# Nanobody design against a fungal Trm112p-domain-containing protein

Target sequence: MRLLTHNLLQCHVKKCTTNNFPLNFAKVMTVEDREVEFHPQFIERMIPRLDFDALKAAMNQLNIMEEIPFDLNKEIESYTEDELKLLHGILMQKEIIDGEMVCKNCGHVYPIKDGIPNMLLEEDEVK

Starting nanobody, numbered sequentially: QVQLVESGGALVQPGGSLRLSCAASGRTDAPWSSRWYRQAPGKEREWVAYISTDGDITLYEDSVKGRFTISRDDARNTVYLQMNSLKPEDTAVYYCAALFRWEDGTETYWGQGTQVTVSS

This is the structural model for those sequences.
Amino acid sequence: MRLLTHNLLQCHVKKCTTNNFPLNFAKVMTVEDREVEFHPQFIERMIPRLDFDALKAAMNQLNIMEEIPFDLNKEIESYTEDELKLLHGILMQKEIIDGEMVCKNCGHVYPIKDGIPNMLLEEDEVK
Amino acid sequence: QVQLVESGGALVQPGGSLRLSCAASGRTDAPWSSRWYRQAPGKEREWVAYISTDGDITLYEDSVKGRFTISRDDARNTVYLQMNSLKPEDTAVYYCAALFRWEDGTETYWGQGTQVTVSS
């Protein structure tokens, strides 16, 4: 799972309506770096859609805060190409292979297995 | 496949302590994380605590933080909830859940619950 994907994920337990974003990386067993082609225009288009507080929380939980040594909260025109490359590395090239995410509000556990988060709910899990 | 059994629920006075157990049986040869929930009469079930597969990460709901401690004994396939400084507001049925990580997928199992009553 990529951190771009994590930034879009919210707890979807039916009655979980507050403090349900971002999902908390409670345990991360395996992370890999995978090469993904850099498209600066794509990163630029994603920046206004990102929740940077959620991204920083995830980076802190993964102990990778030092990979972004610059202020994320700035005008899109102020990003250098090197800054866009670092952001691409975090969003697209970090792959969480095995781990667990936990909702801060309801405690529901979303496992990540072989890079795929299980976002499926069973009826008894929505009680 | 997997069966969870909670135990240790009792009637206690305010300020007392209890230890709940959640014992896993059946096919237990995979990694698993666990969590406790509670449900008071007329209220929705609420999350209480979480423990990771190897026990190095624990998380608590704010109202129990500092009073409750989740732990595990993998040799016994058992998770514990140590509850100290109990309050009438802690009165509930306590449920454990465990998420097992099989080679071919993941599955969550639930226990049937154990009653905790805190009253003078």
């Amino acid at each position: 799972m990529r951190l771009l994907t994590h930034n879009l994920l919210q707890c979807h337990v039916k009655k979980c309506t507050t403090n349900n974003f971002p999902l908390n990386f409670a345990k991360v067993m395996t992370v890999e770096d995978r090469e993904v082609e850099f498209h600066p225009q794509f990163i630029e288009r994603m920046i206004p859609r990102l929740d940077f507080d959620a991204l920083k929380a995830a980076m802190n939980q993964l102990n990778i805060m030092e990979e972004i040594p610059f202020d994320l909260n700035k005008e899109i025109e102020s990003y250098t190409e090197d800054e866009l490359k670092l952001l691409h590395g975090i969003l697209m090239q970090k792959e969480i292979i095995d781990g667990e995410m936990v909702c801060k509000n309801c405690g529901h556990v979303y496992p990540i297995k072989d890079g795929i988060p299980n976002m499926l709910l069973e009826e008894d899990e929505v009680k | 496949q997997v069966q969870l059994v909670e135990s240790g629920g009792a009637l206690v006075q305010p300020g007392g302590s209890l230890r709940l157990s959640c014992a896993a049986s059946g096919r237990t040869d995979a990694p698993w994380s666990s969590r406790w929930y509670r449900q008071a009469p007329g209220k929705e079930r609420e999350w209480v605590a979480y423990i990771s597969t190897d026990g190095d990460i624990t998380l608590y709901e704010d109202s129990v933080k500092g009073r409750f401690t989740i732990s595990r004994d993998d040799a016994r396939n058992t998770v514990y909830l140590q509850m100290n400084s109990l309050k009438p507001e802690d009165t509930a049925v306590y449920y454990c859940a465990a998420l097992f990580r099989w080679e071919d997928g993941t599955e969550t199992y639930w226990g049937q619950g154990t009653q905790v009553t805190v009253s003078s």

All structures and binding outcomes here are computed predictions, with no experiment behind them.

## The CDR3 loop

Q: The binder's L99 rests against V109 and P111 on a target strand. What consequence does L99→M have for binding?

A: Predicted binding becomes much weaker, so the starting design remains the running best. The mutant cannot be placed reliably on the target. Flexible methionine may fit this hydrophobic patch less snugly than branched leucine.

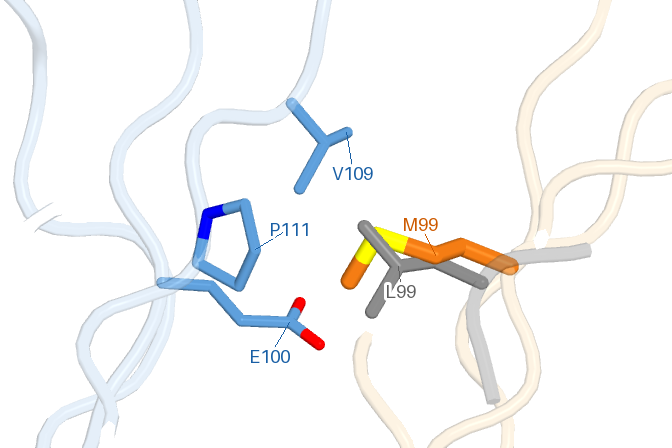
L99→M beside target E100, V109 and P111, with the old side chain gray, the new one orange and target residues blue. Here and below, any dashes link polar atoms that lie close in one sampled model; only those that persist from model to model count as bonds in the text.

Q: The backbone of the binder's W102 hydrogen-bonds to target K113. Is the binder improved by W102→K?

A: It appears not; modelled binding worsens sharply. No dependable bound arrangement emerges, perhaps because the replacement removes a large ring and brings positive charge near target K113.

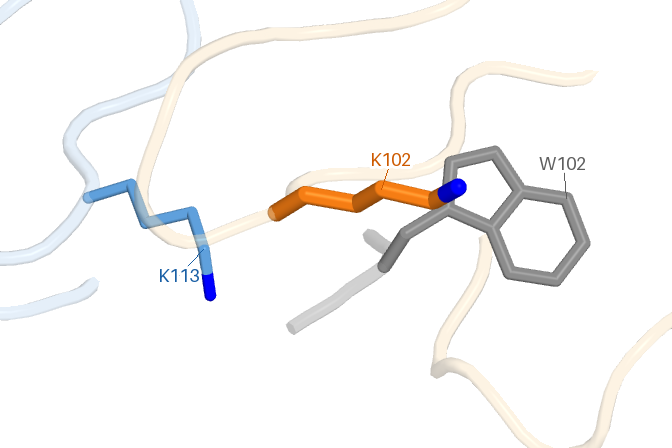
W102→K overlaid on the earlier pose, with target K113.

Q: Does W102→Q, at that same backbone contact, reduce the binder's affinity?

A: Yes, it greatly reduces predicted affinity, and the binding geometry is again uncertain. Glutamine is neutral, so repulsion cannot explain both mutants. Tryptophan's bulk may help shape the loop.

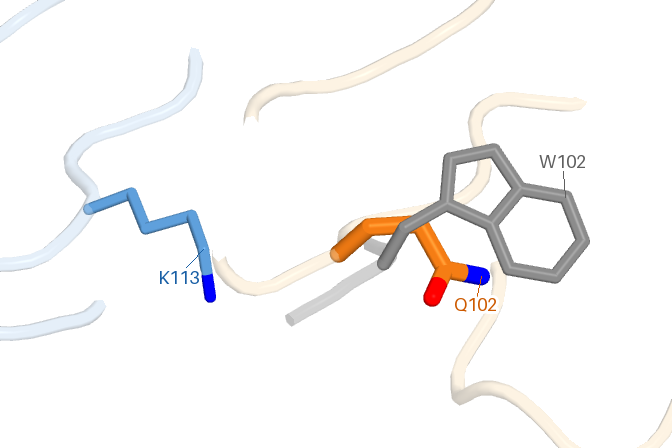
W102→Q overlaid on the earlier pose, with target K113.

## CDR2 and the target's strands

Q: The binder's T53 touches target M29, and its I57 touches target A26. What's the verdict on T53→S together with I57→F?

A: Favourable: predicted binding improves, and this mutant becomes the running best. F57 lies against target N24 and A26, while S53 only grazes target K27. Binder D54 and L59 gain packing against target K27 and K104, respectively. Binder S52 loses its packing and D56 its salt bridge with target K27, and binder Y37 loses its hydrogen bond to the target's G107 backbone. The broad phenyl ring may cover the strand better, but neither replacement is tested alone.

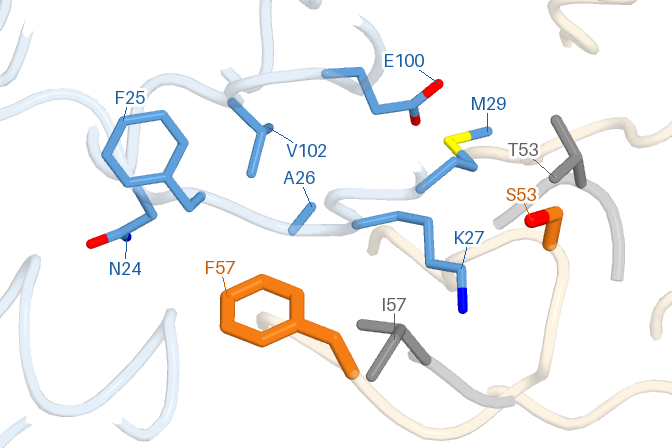
T53→S and I57→F, with target N24, A26, K27 and M29.

Q: The binder's L59 now sits against target V102 and K104. What does L59→Y do to binding?

A: Binding is predicted to weaken, so leucine stays. Tyrosine instead meets target N24 and A26 and hydrogen-bonds to the F25 backbone between them. Other contacts appear, including binder Y37's restored hydrogen bond, but apparently they do not make up for leucine's lost packing.

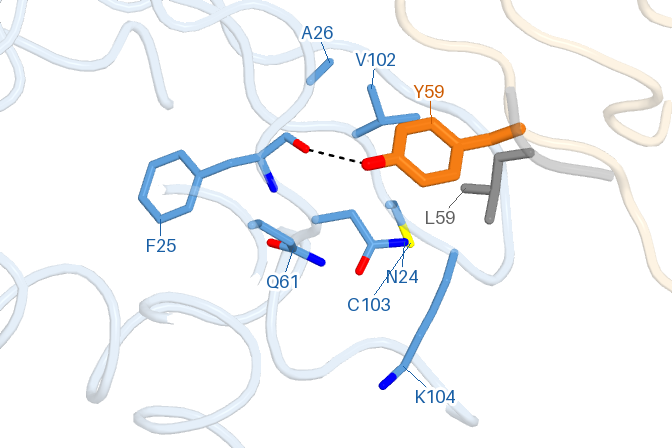
L59→Y, with target N24, F25, A26, V102 and K104.

Q: The binder's Y50 covers target A26, V102 and V109 and hydrogen-bonds to target E100. Is the binder improved by Y50→S?

A: It appears not; computed binding is far worse, with no convincing placement on the target. Serine keeps a hydroxyl but is probably too short to reach the glutamate or cover the hydrophobic patch.

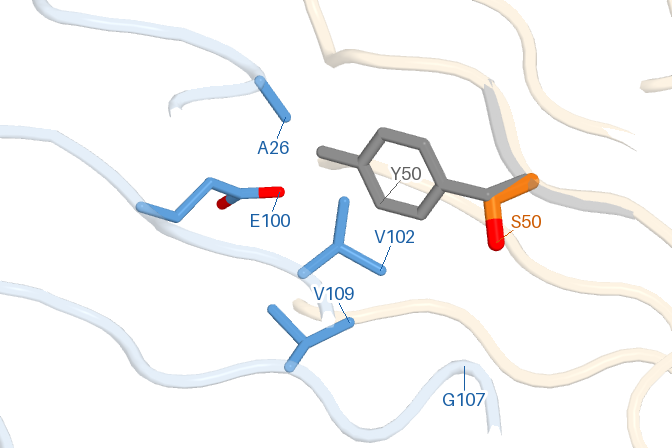
Y50→S overlaid on the earlier pose, with target A26, E100, V102 and V109.

Q: Does Y50→L, over the same patch, reduce affinity?

A: Yes, expected affinity falls steeply, and the model finds no trustworthy complex. Leucine is hydrophobic but lacks both ring and hydroxyl. Together, the two mutants suggest that this site needs tyrosine's combination of reach, packing and hydrogen bonding.

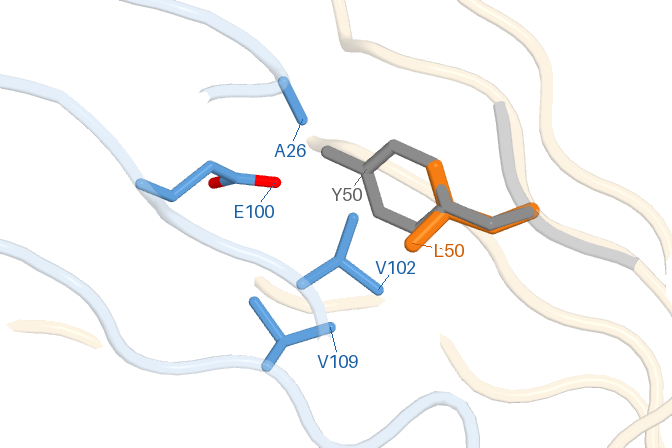
Y50→L overlaid on the earlier pose, with target A26, E100, V102 and V109.

## Polar and charged positions across the loops

Q: In CDR1, the binder's R35 leans on target V109. What's the verdict on R35→S?

A: Unfavourable, with weaker predicted binding. Serine makes no lasting contact with the target. Binder R101 comes to rest on target E100 but loses its hydrogen bonds to the backbones of target G99 and I112, suggesting that R35 also helps position CDR3.

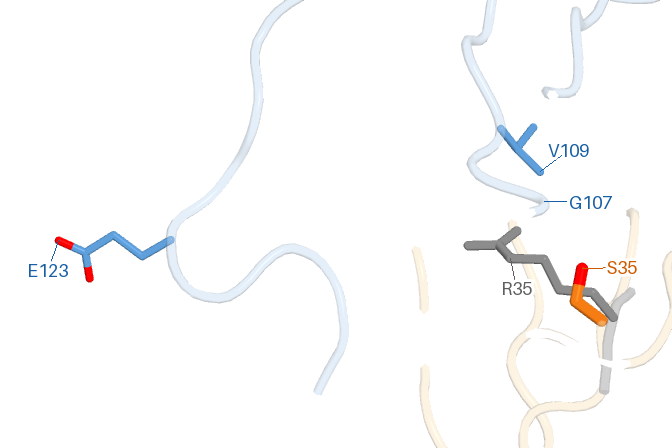
R35→S, with target G107, V109 and E123.

Q: In CDR3, the binder's T108 has no persistent target contact. What consequence does T108→D have for binding?

A: Predicted binding becomes stronger, and D108 joins S53 and F57 in the running best. The aspartate lies near target E125, where like charges would ordinarily repel, so the contacts do not explain this gain.

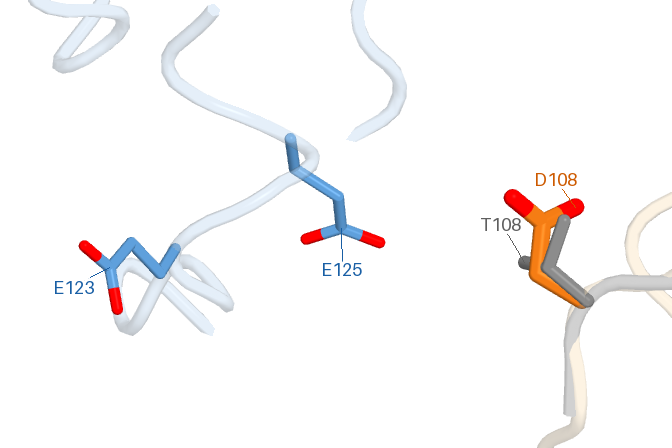
T108→D, with target E123 and E125.

Q: Is the binder improved by R35→K, which replaces the arginine lying against target V109?

A: It appears not; modelled binding worsens greatly. Lysine keeps the positive charge and still touches target V109, leaving no obvious cause in the contacts. Arginine's longer reach or flat guanidinium group may matter.

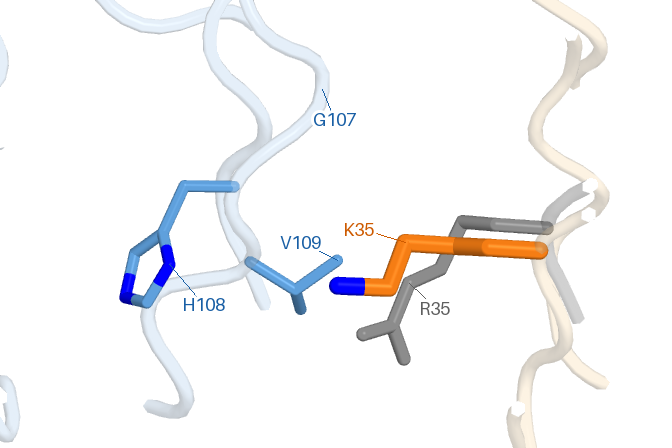
R35→K, with target G107, H108 and V109.

Q: In CDR2, the binder's D54 packs against target K27 and forms a salt bridge with it. Does D54→E reduce affinity?

A: Yes, it reduces predicted affinity. The salt bridge survives, but the packing is lost. Binder R101 also leaves target G99, and binder D108 is no longer near target E125. The shorter aspartate probably allows a closer fit against the lysine.

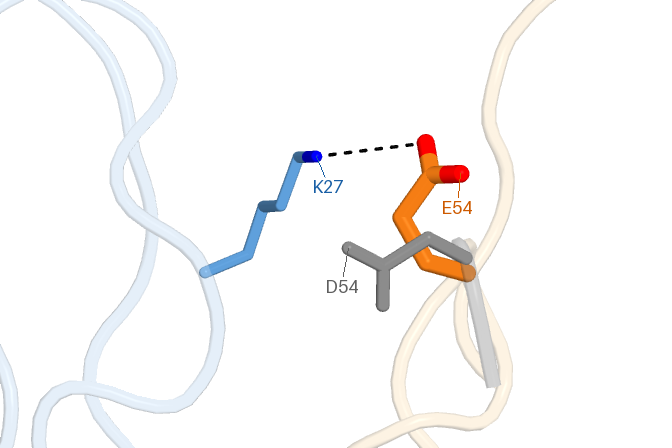
D54→E, with target K27.

Q: In CDR1, the binder's S33 hydrogen-bonds to target E100. What's the verdict on S33→T?

A: Unfavourable, with far weaker computed binding and no well-defined complex. Threonine retains the hydroxyl, but its extra methyl group may crowd the site or turn the hydroxyl away from the glutamate.

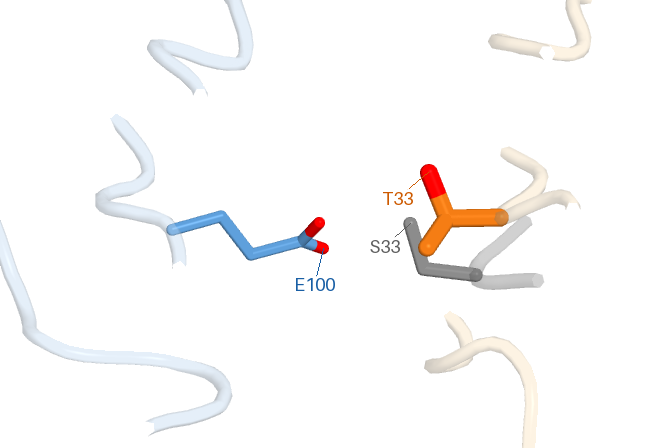
S33→T, with target E100.

Q: Binder S33 bonds to target E100, and binder D108 sits near target E125. How does binding respond to S33→R combined with D108→H?

A: It becomes much weaker in the prediction, and the mutant has no reliable bound position. Crowding at position 33 would fit both this result and the threonine mutant, but the two replacements' effects cannot be separated.

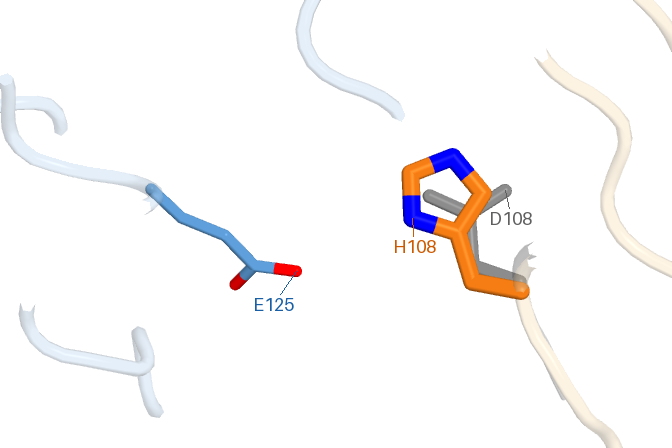
D108→H overlaid on the earlier pose, with target E125.

## Around target V109 and P111

Q: The binder's R35 still contacts target V109. Is the binder improved by R35→F?

A: It appears not; predicted binding drops sharply, and the binder's placement becomes doubtful. A hydrophobic neighbour for the valine seems insufficient. Serine, lysine and phenylalanine all fare worse, suggesting a need for arginine's particular shape and polar tip.

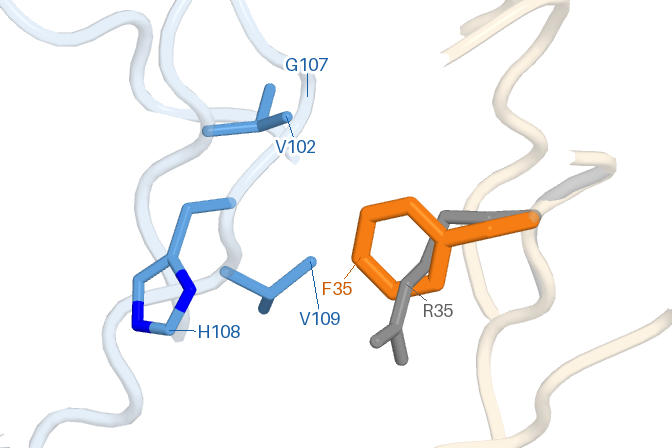
R35→F overlaid on the earlier pose, with target V102, G107, H108 and V109.

Q: In CDR3, the binder's T106 touches target P111. Does T106→Y reduce affinity?

A: No, it raises predicted affinity, and this mutant becomes the running best. Tyrosine spans target P111 and K113, while binder R101 trades packing against target G99 for a salt bridge with target D98. The ring probably offers a broad surface for both the proline and the lysine's hydrocarbon stem.

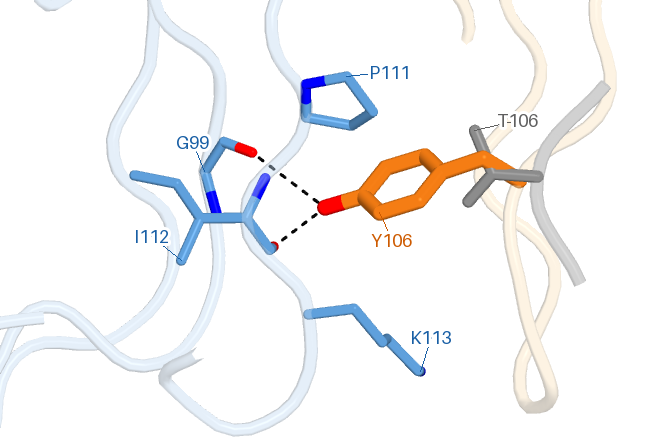
T106→Y, with target G99, P111, I112 and K113.

## The whole interface

The best design overall carries T53→S, I57→F, T106→Y and T108→D, and is predicted to bind far better than the starting nanobody.

Final sequence: QVQLVESGGALVQPGGSLRLSCAASGRTDAPWSSRWYRQAPGKEREWVAYISSDGDFTLYEDSVKGRFTISRDDARNTVYLQMNSLKPEDTAVYYCAALFRWEDGYEDYWGQGTQVTVSS

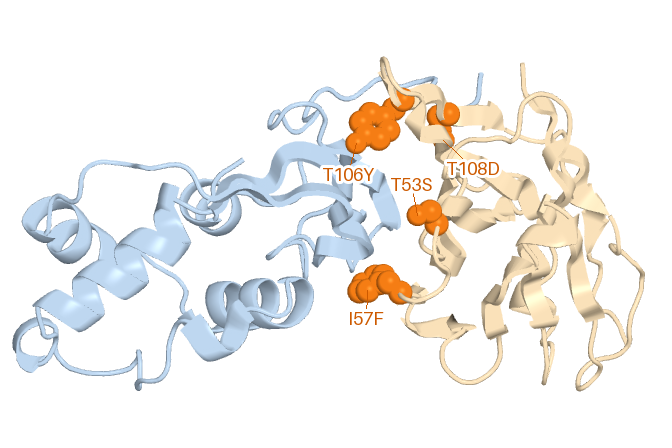
The final complex, with the target pale blue, the binder pale orange and side chains that differ from the start as orange spheres.

The predictions favor a binder that covers the target's strands with aromatic and hydrophobic side chains: Y50 over target A26, V102 and V109, L59 against target V102, L99 against target P111, and Y106 across target P111 and K113. Binder F57, on target N24 and A26, is favored in combination with S53.

They also favor closely fitted polar residues, with binder S33 and Y50 hydrogen-bonding to target E100, the short D54 paired with target K27, and R35 beside target V109. The binder's W102 and D108 are preferred too, for less clear reasons. Salt bridges from binder E44 and R101 to target K15 and D98, respectively, are present but untested.

The predictions argue against stripping the rings from binder positions 50 and 102, enlarging residues 33, 54 or 59, and replacing R35 or L99. Even a replacement that preserves charge or hydrophobicity can weaken modelled binding to this target.